# Varying a nanobody against an Mth938 domain-containing protein

The target is an Mth938 domain-containing protein from birds (Neognathae), possibly a single domain of it.

Target sequence: MSSPEIASLSWGQMKVKGCSTTYKDCKVWPGGSRTWDWRETGTNHSPGVQPADLEEVVKKGVKTLVIGRGMSEALQVPQSTVDYLKRNGIDVLVLQTEKAVAEYNALAARGVQVGGVFHSTC

Starting nanobody (VHH): QVQLVESGGGLVQPGGSLRLSCAASGFTDDDDAMTWVRQAPGKGPEWIAVIYNGRPFLRTDSTKGRFTISRDNAKNTLYLQMTSLKPEDTALYYCAKIDYDGTGFEYRGPGTQVTVSS

Modelled complex:
Amino acid sequence: MSSPEIASLSWGQMKVKGCSTTYKDCKVWPGGSRTWDWRETGTNHSPGVQPADLEEVVKKGVKTLVIGRGMSEALQVPQSTVDYLKRNGIDVLVLQTEKAVAEYNALAARGVQVGGVFHSTC
Amino acid sequence: QVQLVESGGGLVQPGGSLRLSCAASGFTDDDDAMTWVRQAPGKGPEWIAVIYNGRPFLRTDSTKGRFTISRDNAKNTLYLQMTSLKPEDTALYYCAKIDYDGTGFEYRGPGTQVTVSS
Repeated sequence: MSSPEIASLSWGQMKVKGCSTTYKDCKVWPGGSRTWDWRETGTNHSPGVQPADLEEVVKKGVKTLVIGRGMSEALQVPQSTVDYLKRNGIDVLVLQTEKAVAEYNALAARGVQVGGVFHSTC
Repeated sequence: QVQLVESGGGLVQPGGSLRLSCAASGFTDDDDAMTWVRQAPGKGPEWIAVIYNGRPFLRTDSTKGRFTISRDNAKNTLYLQMTSLKPEDTALYYCAKIDYDGTGFEYRGPGTQVTVSS
């Protein structure tokens, strides 16, 4: 399964190529995507992204996981979450969301088994 | 109390330009995400652009290259520079402070009418 291209990003709107859904917050993995719903895990901007937010993507067997931490980097990514990914043997990139999308698409185009979670507002 | 007051609207011919202003009072936080939204008769609200931490983010393609959002933090004032105006740009334009979630409004102004007609 290949990692789908993120077709567009603007404030509060993301589209994944081949998917009709317009996302605000998005999870992507080789072969799929869905809404990243912070209510499922109780995530807020602070203290930020939890391992529970990433577990679904991790279970898809990705080699690299890209975290888009917001258009102005308001979403925190605590060290405990980074450590969780490292313990699972996953290379992690934490970036401003525009840069995160660009890096994710570059990796996907090279055939890397890359996943991501992206926050498209603050 | 937070107040947002827009100005600069009016009647303009197609191809014309206007600069809208939004004077903010009751808060001075430069980190607030601010937006311009327009509402045409019989249509839903259309987010034009967002500015956050001094960076603009486009929201709609229909105004790309014609409208520019900016903010003067010293004056606590938000601007929308509009050029190459078309009749379909006719709408009530209002500014708003975007809420914590980044998709709704905490505060909005009453708006200023822009009418593009020959």

Structures and outcomes alike are computed, and none is confirmed by experiment. Numbering is sequential along each chain and follows no antibody scheme.

The starting binder gathers A33 from CDR1 and V50, Y52, F57 and R59 from CDR2 around W11, a tryptophan in a target loop. Binder R55 pairs with E98 on a target helix, while CDR3 reaches target W11, K24, H45 and T121. Each variant is built on the best design so far, the incumbent.

## Variant 1

The changes are Y to E at position 52, Y to L at 100 and D to L at 101. Y52 lies against target W11, S72 and C122, Y100 hydrogen-bonds to target H45, and the D101 backbone bonds to target T121.

In simulations, this variant is predicted to bind less favorably than the incumbent. No reliable pose emerges. Losing aromatic packing and polar groups may contribute.

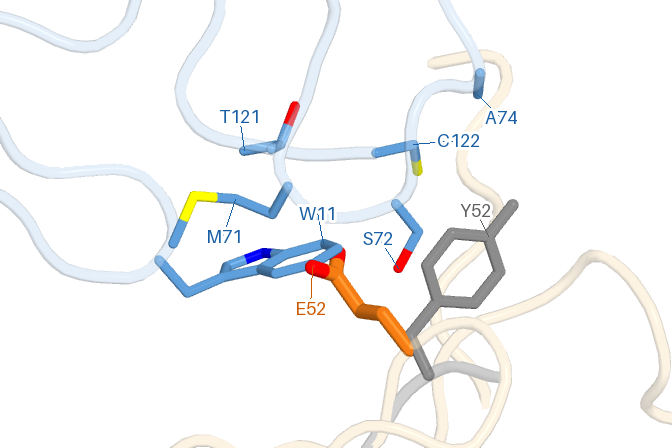
Y to E at 52, overlaid on the earlier pose near target W11, S72 and C122, with the old side chain gray, the new orange and target residues blue. These views use one predicted model apiece and draw its polar contacts as dashes; a bond that most other predictions lack is treated as absent in the text.

## Variant 2

This variant changes Y to H at position 52, R to G at 55 and F to Y at 57. Y52 and F57 flank target W11. R55 bonds to the backbone of target M71 and forms a salt bridge with target E98.

The prediction flags a possible affinity loss. The binder's placement is uncertain, though glycine cannot keep the salt bridge.

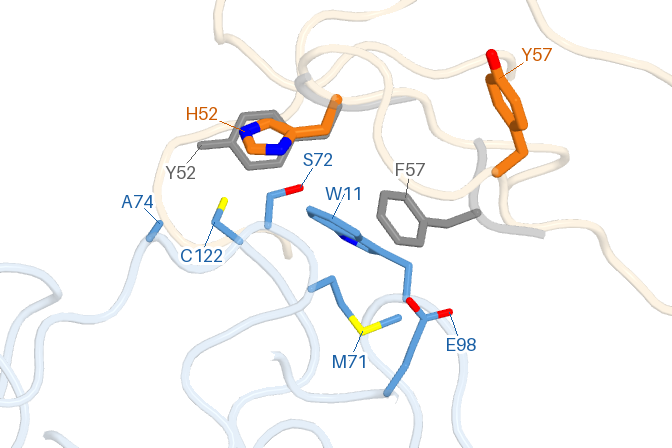
Y to H at 52 and F to Y at 57, overlaid on the earlier pose near target W11, M71 and E98.

## Variant 3

The changes are V to Y at position 50, N to Q at 53 and R to Y at 59. V50 touches target W11, R59 bonds to that residue's backbone, and N53 has no stable partner.

Predicted effect on the binder's hold: much looser. With no dependable pose, crowding at W11 and loss of the arginine's bond are only candidate causes.

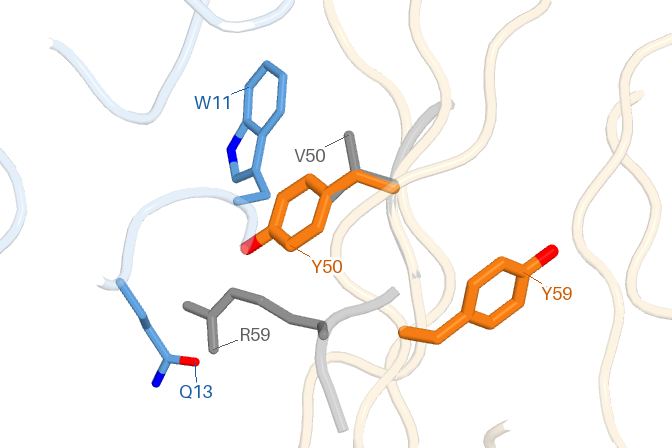
V to Y at 50 and R to Y at 59, overlaid on the earlier pose near target W11 and Q13.

## Variant 4

Here Y goes to H at position 52, R to P at 55 and F to Y at 57. The original rings contact target W11, and the arginine pairs with target E98.

The simulated variant is expected to bind less favorably than the incumbent. Its pose is unresolved. Proline removes the charge and restricts the backbone, either of which could matter.

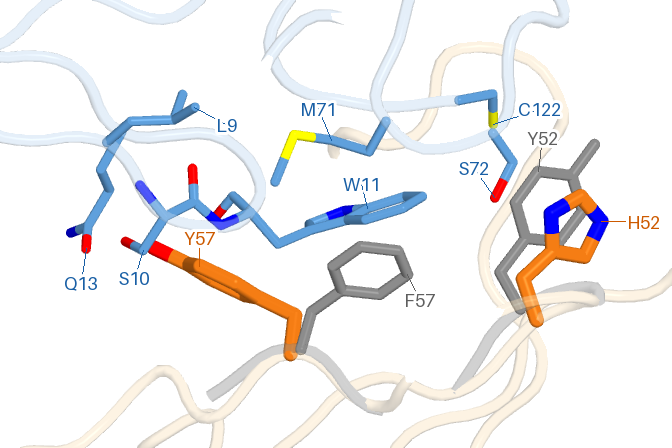
Y to H at 52 and F to Y at 57, overlaid on the earlier pose near target W11, M71 and S72.

## Variant 5

The sole change is Y to H at position 52, where tyrosine rests against target W11, S72 and C122.

The prediction flags a large possible affinity gain, and this variant becomes the incumbent. Histidine keeps those contacts and adds a hydrogen bond to S72. Its smaller ring, with nitrogens able to donate or accept a bond, seems suited to a site offering both an indole and a hydroxyl. The losses in variants 2 and 4 therefore probably stem from the accompanying changes.

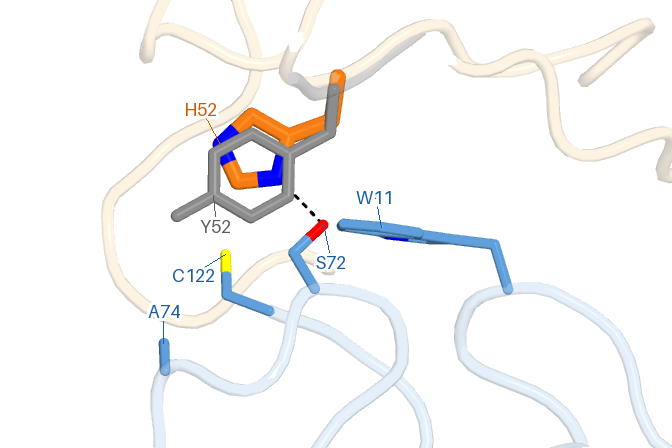
Y to H at 52, with target W11, S72, A74 and C122.

## Variant 6

The changes are V to F at position 50 and D to W at 101. V50 meets target W11, and the D101 backbone bonds to target T121.

Modelled effect on the hold: much looser. No trustworthy pose results. As in variant 3, a ring at 50 may crowd W11, but the new tryptophan could also be responsible.

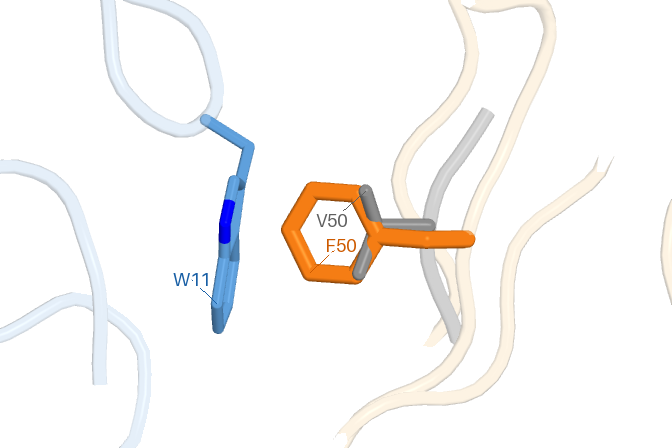
V to F at 50, overlaid on the earlier pose beside target W11.

## Variant 7

This variant changes D to S at position 101 and G to D at 102. The original backbones hydrogen-bond to target T121 and W11, respectively.

In simulations, it is predicted to bind far less favorably than the incumbent. Neither new residue keeps a stable contact, and the binder shifts. Its W47 now meets target W11, but H52 leaves that ring and R59 loses its W11 bond and its packing against target Q13. Position 102 may need glycine's small size or backbone freedom.

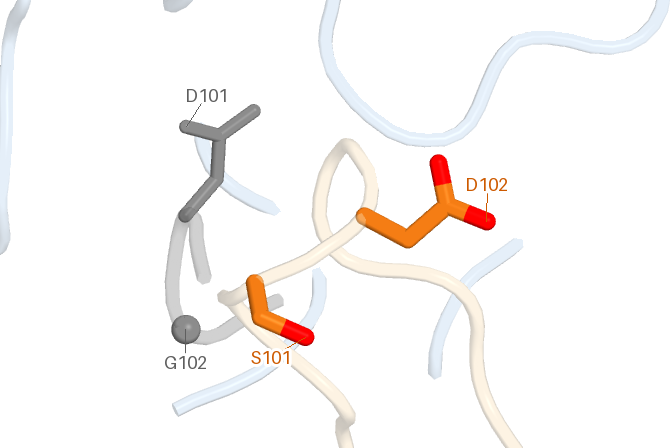
D to S at 101 and G to D at 102, with the old binder overlaid on the new pose.

## Variant 8

The change is L to P at position 58, a CDR2 residue that only grazes target S10.

The prediction flags a possible affinity gain, and P58 is carried forward. Proline makes no lasting target contact, so contacts do not explain the result. It may steady the backbone between binder F57 and R59.

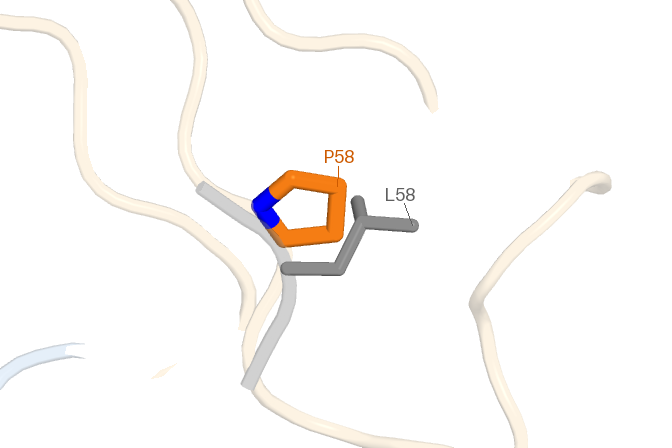
L to P at 58, with no target residue close enough to draw.

## Variant 9

The changes are F to M at position 57 and R to Y at 59. F57 lies against target W11 and M71, while R59 bonds to the W11 backbone and touches target Q13.

Expected effect on the hold: much looser. The pose is uncertain. Tyrosine at 59 also appears in variant 3, which hints that arginine's reach matters, though neither variant isolates it.

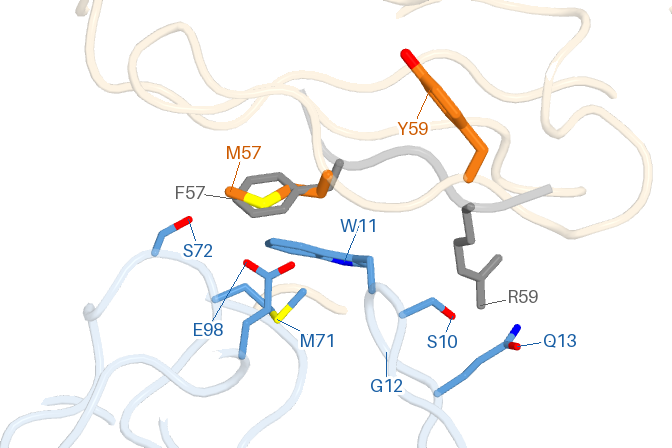
F to M at 57 and R to Y at 59, with target W11, Q13 and M71.

## Variant 10

The change is N to Q at position 53, which brushes target S72 in the incumbent.

In simulations, the variant is predicted to bind about as favorably as the incumbent, which stays. Glutamine also just brushes S72, and binder H52 loses its packing there. The longer amide apparently offers little.

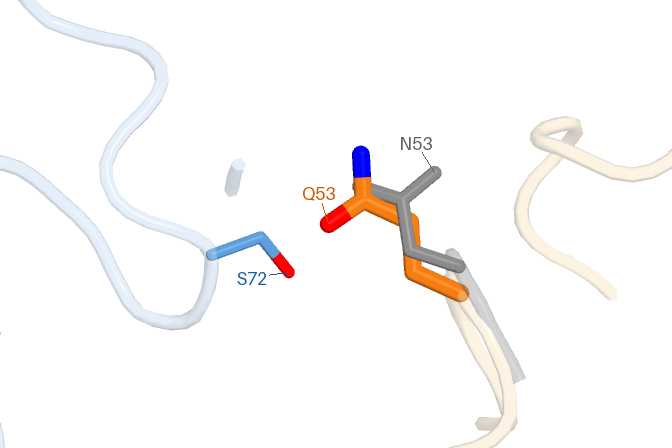
N to Q at 53, beside target S72.

## Variant 11

This variant changes A to L at position 33 and G to Y at 102. A33 sits against target W11, and the G102 backbone bonds to it.

The prediction flags a large possible affinity loss. L33 still meets W11, Y102 spreads over target W11, G12, K24 and T121, and binder Y100 reaches target C122. However, the backbone bonds from 101 and 102 vanish, as does the contact of binder T103 with K24. Added packing seems a poor trade for a closely seated CDR3 backbone.

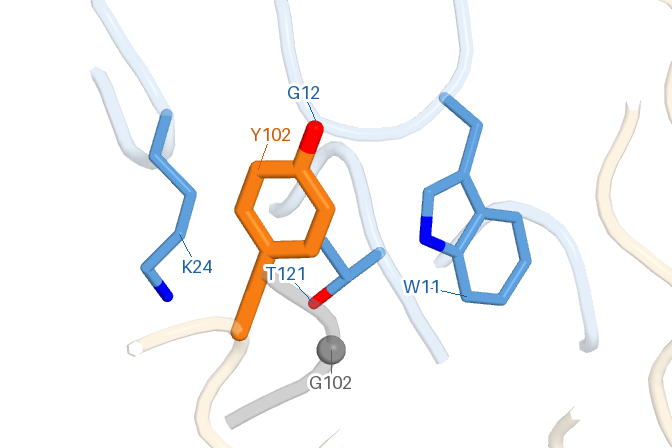
G to Y at 102, with target W11, G12, K24 and T121.

## Variant 12

The changes are N to Q at position 53, I to L at 98 and F to I at 105. N53 grazes target S72. In CDR3, I98 grazes target W11 and F105 has no stable target contact.

Predicted effect on the hold: tighter. All three changes are kept. The contacts are essentially unchanged and offer no explanation. Since Q53 alone is neutral, the CDR3 changes may help by adjusting the loop's shape.

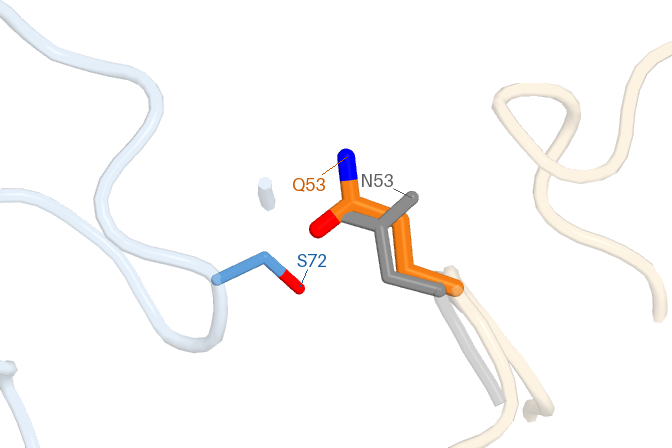
N to Q at 53, next to target S72.

## Variant 13

Here T goes to S at position 103 and G to E at 104. T103 leans on target K24, and G104 has no regular target partner.

In simulations, this variant is predicted to bind more favorably than the incumbent and replaces it. S103 keeps the K24 contact, and E104 makes no stable one. Binder D101 now touches and hydrogen-bonds to target H45, although it also nears the like charge of target D25. The pair may act indirectly, by repositioning D101.

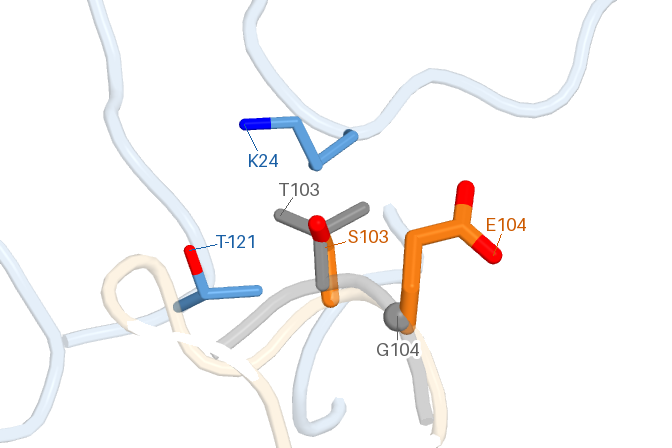
T to S at 103 and G to E at 104, with target K24 and T121.

## Variant 14

The change is Q to H at position 53, in glancing contact with target S72.

The prediction flags affinity as possibly unchanged, so Q53 stays. Histidine only skims S72 as well. The similar showing of N, Q and H suggests a tolerant position at the interface's edge.

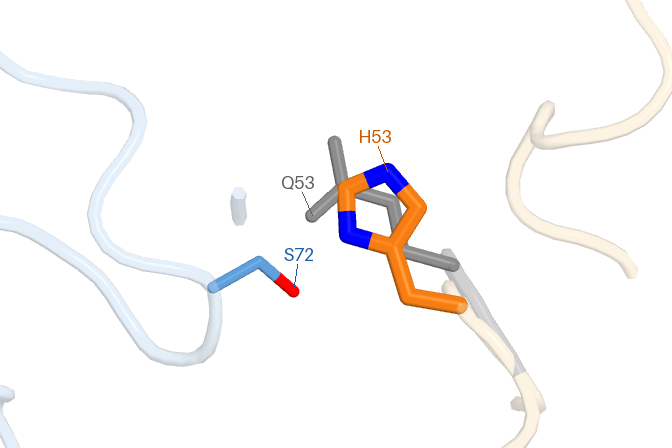
Q to H at 53, beside target S72.

## Variant 15

The changes are L to I at position 98 and Y to W at 100. L98 grazes target W11, while Y100 rests on target H45 and hydrogen-bonds to it.

Computed effect on the hold: looser. I98 has no stable contact, W100 only brushes target H45 and C122, and binder D101 draws away from target H45 and D25. Tryptophan lacks tyrosine's hydroxyl and may unsettle the bonding around H45, although the reversal at 98 could contribute.

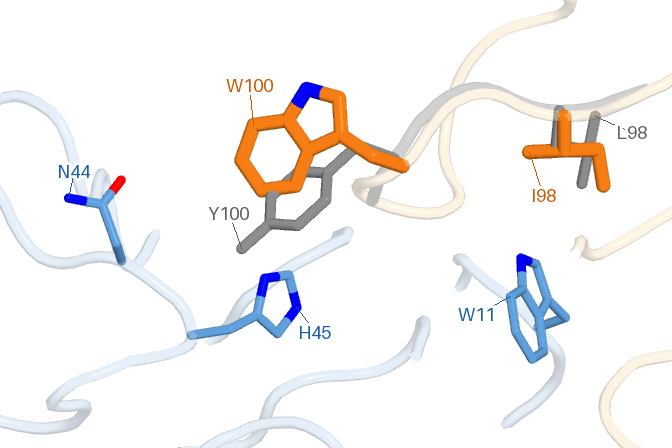
L to I at 98 and Y to W at 100, with target W11, N44 and H45.

## Variant 16

This variant changes H to Y at position 52, R to N at 55 and D to G at 101. H52 bonds to target S72, and R55 pairs with target E98. D101 by now forms a salt bridge with target K24, hydrogen bonds to target H45, H119 and T121, and backbone bonds to target T121 and C122.

The simulated variant is expected to bind far less favorably than the incumbent. Y52 keeps the packing without the S72 bond, N55 merely grazes S72, and G101 retains only the backbone bond to T121. The reversal at 52 probably costs something, given variant 5, and the lost salt bridges may add to it.

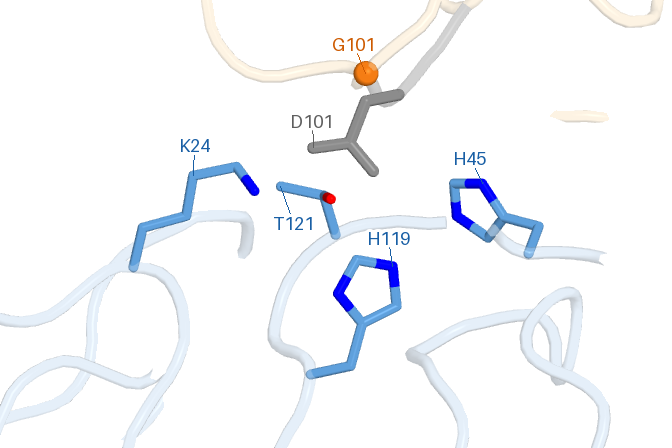
D to G at 101, with target K24, H45, H119 and T121.

## Variant 17

The sole change is V to E at position 50, where valine sits against target W11.

The prediction flags a large possible affinity loss. No reliable pose forms. The likely cause is a carboxylate, costly to strip of water, replacing a compact nonpolar contact with the indole.

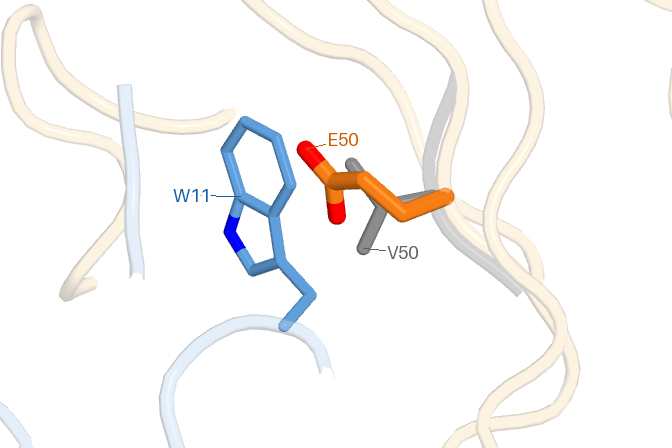
V to E at 50, overlaid on the earlier pose beside target W11.

## The resulting design

Variant 13 is the best design overall, with a confidently modelled interface and far better predicted binding than the start. It carries H52, Q53, P58, L98, S103, E104 and I105.

Final sequence: QVQLVESGGGLVQPGGSLRLSCAASGFTDDDDAMTWVRQAPGKGPEWIAVIHQGRPFPRTDSTKGRFTISRDNAKNTLYLQMTSLKPEDTALYYCAKLDYDGSEIEYRGPGTQVTVSS

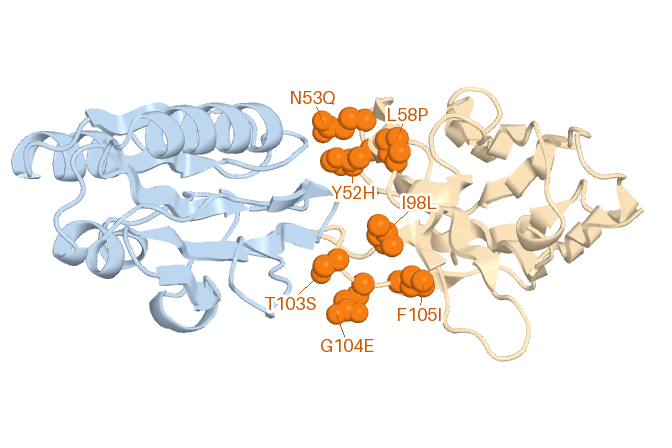
The whole final complex, with the target pale blue, the binder pale orange and side chains that differ from the start as orange spheres.

## What this target wants

The predictions favor a close fit around target W11: small nonpolar A33 and V50 from the binder, aromatic F57, and R59 bonding to the target's backbone. At binder position 52 they favor histidine, which packs while bonding to target S72 and gives the clearest single-change gain.

The favored binder also meets the target's polar residues. R55 pairs with target E98, Y100 bonds to target H45, and acidic D101 engages target K24, H45, H119 and T121, with G102 keeping the backbone close. Changes with little direct contact, such as proline at 58, can help too, perhaps by shaping the loops.

The predictions argue most directly against a negative charge at binder position 50. They also disfavor rings at 50, larger residues at 102, and replacing R55, R59, Y100 or D101, though that evidence comes from combined changes.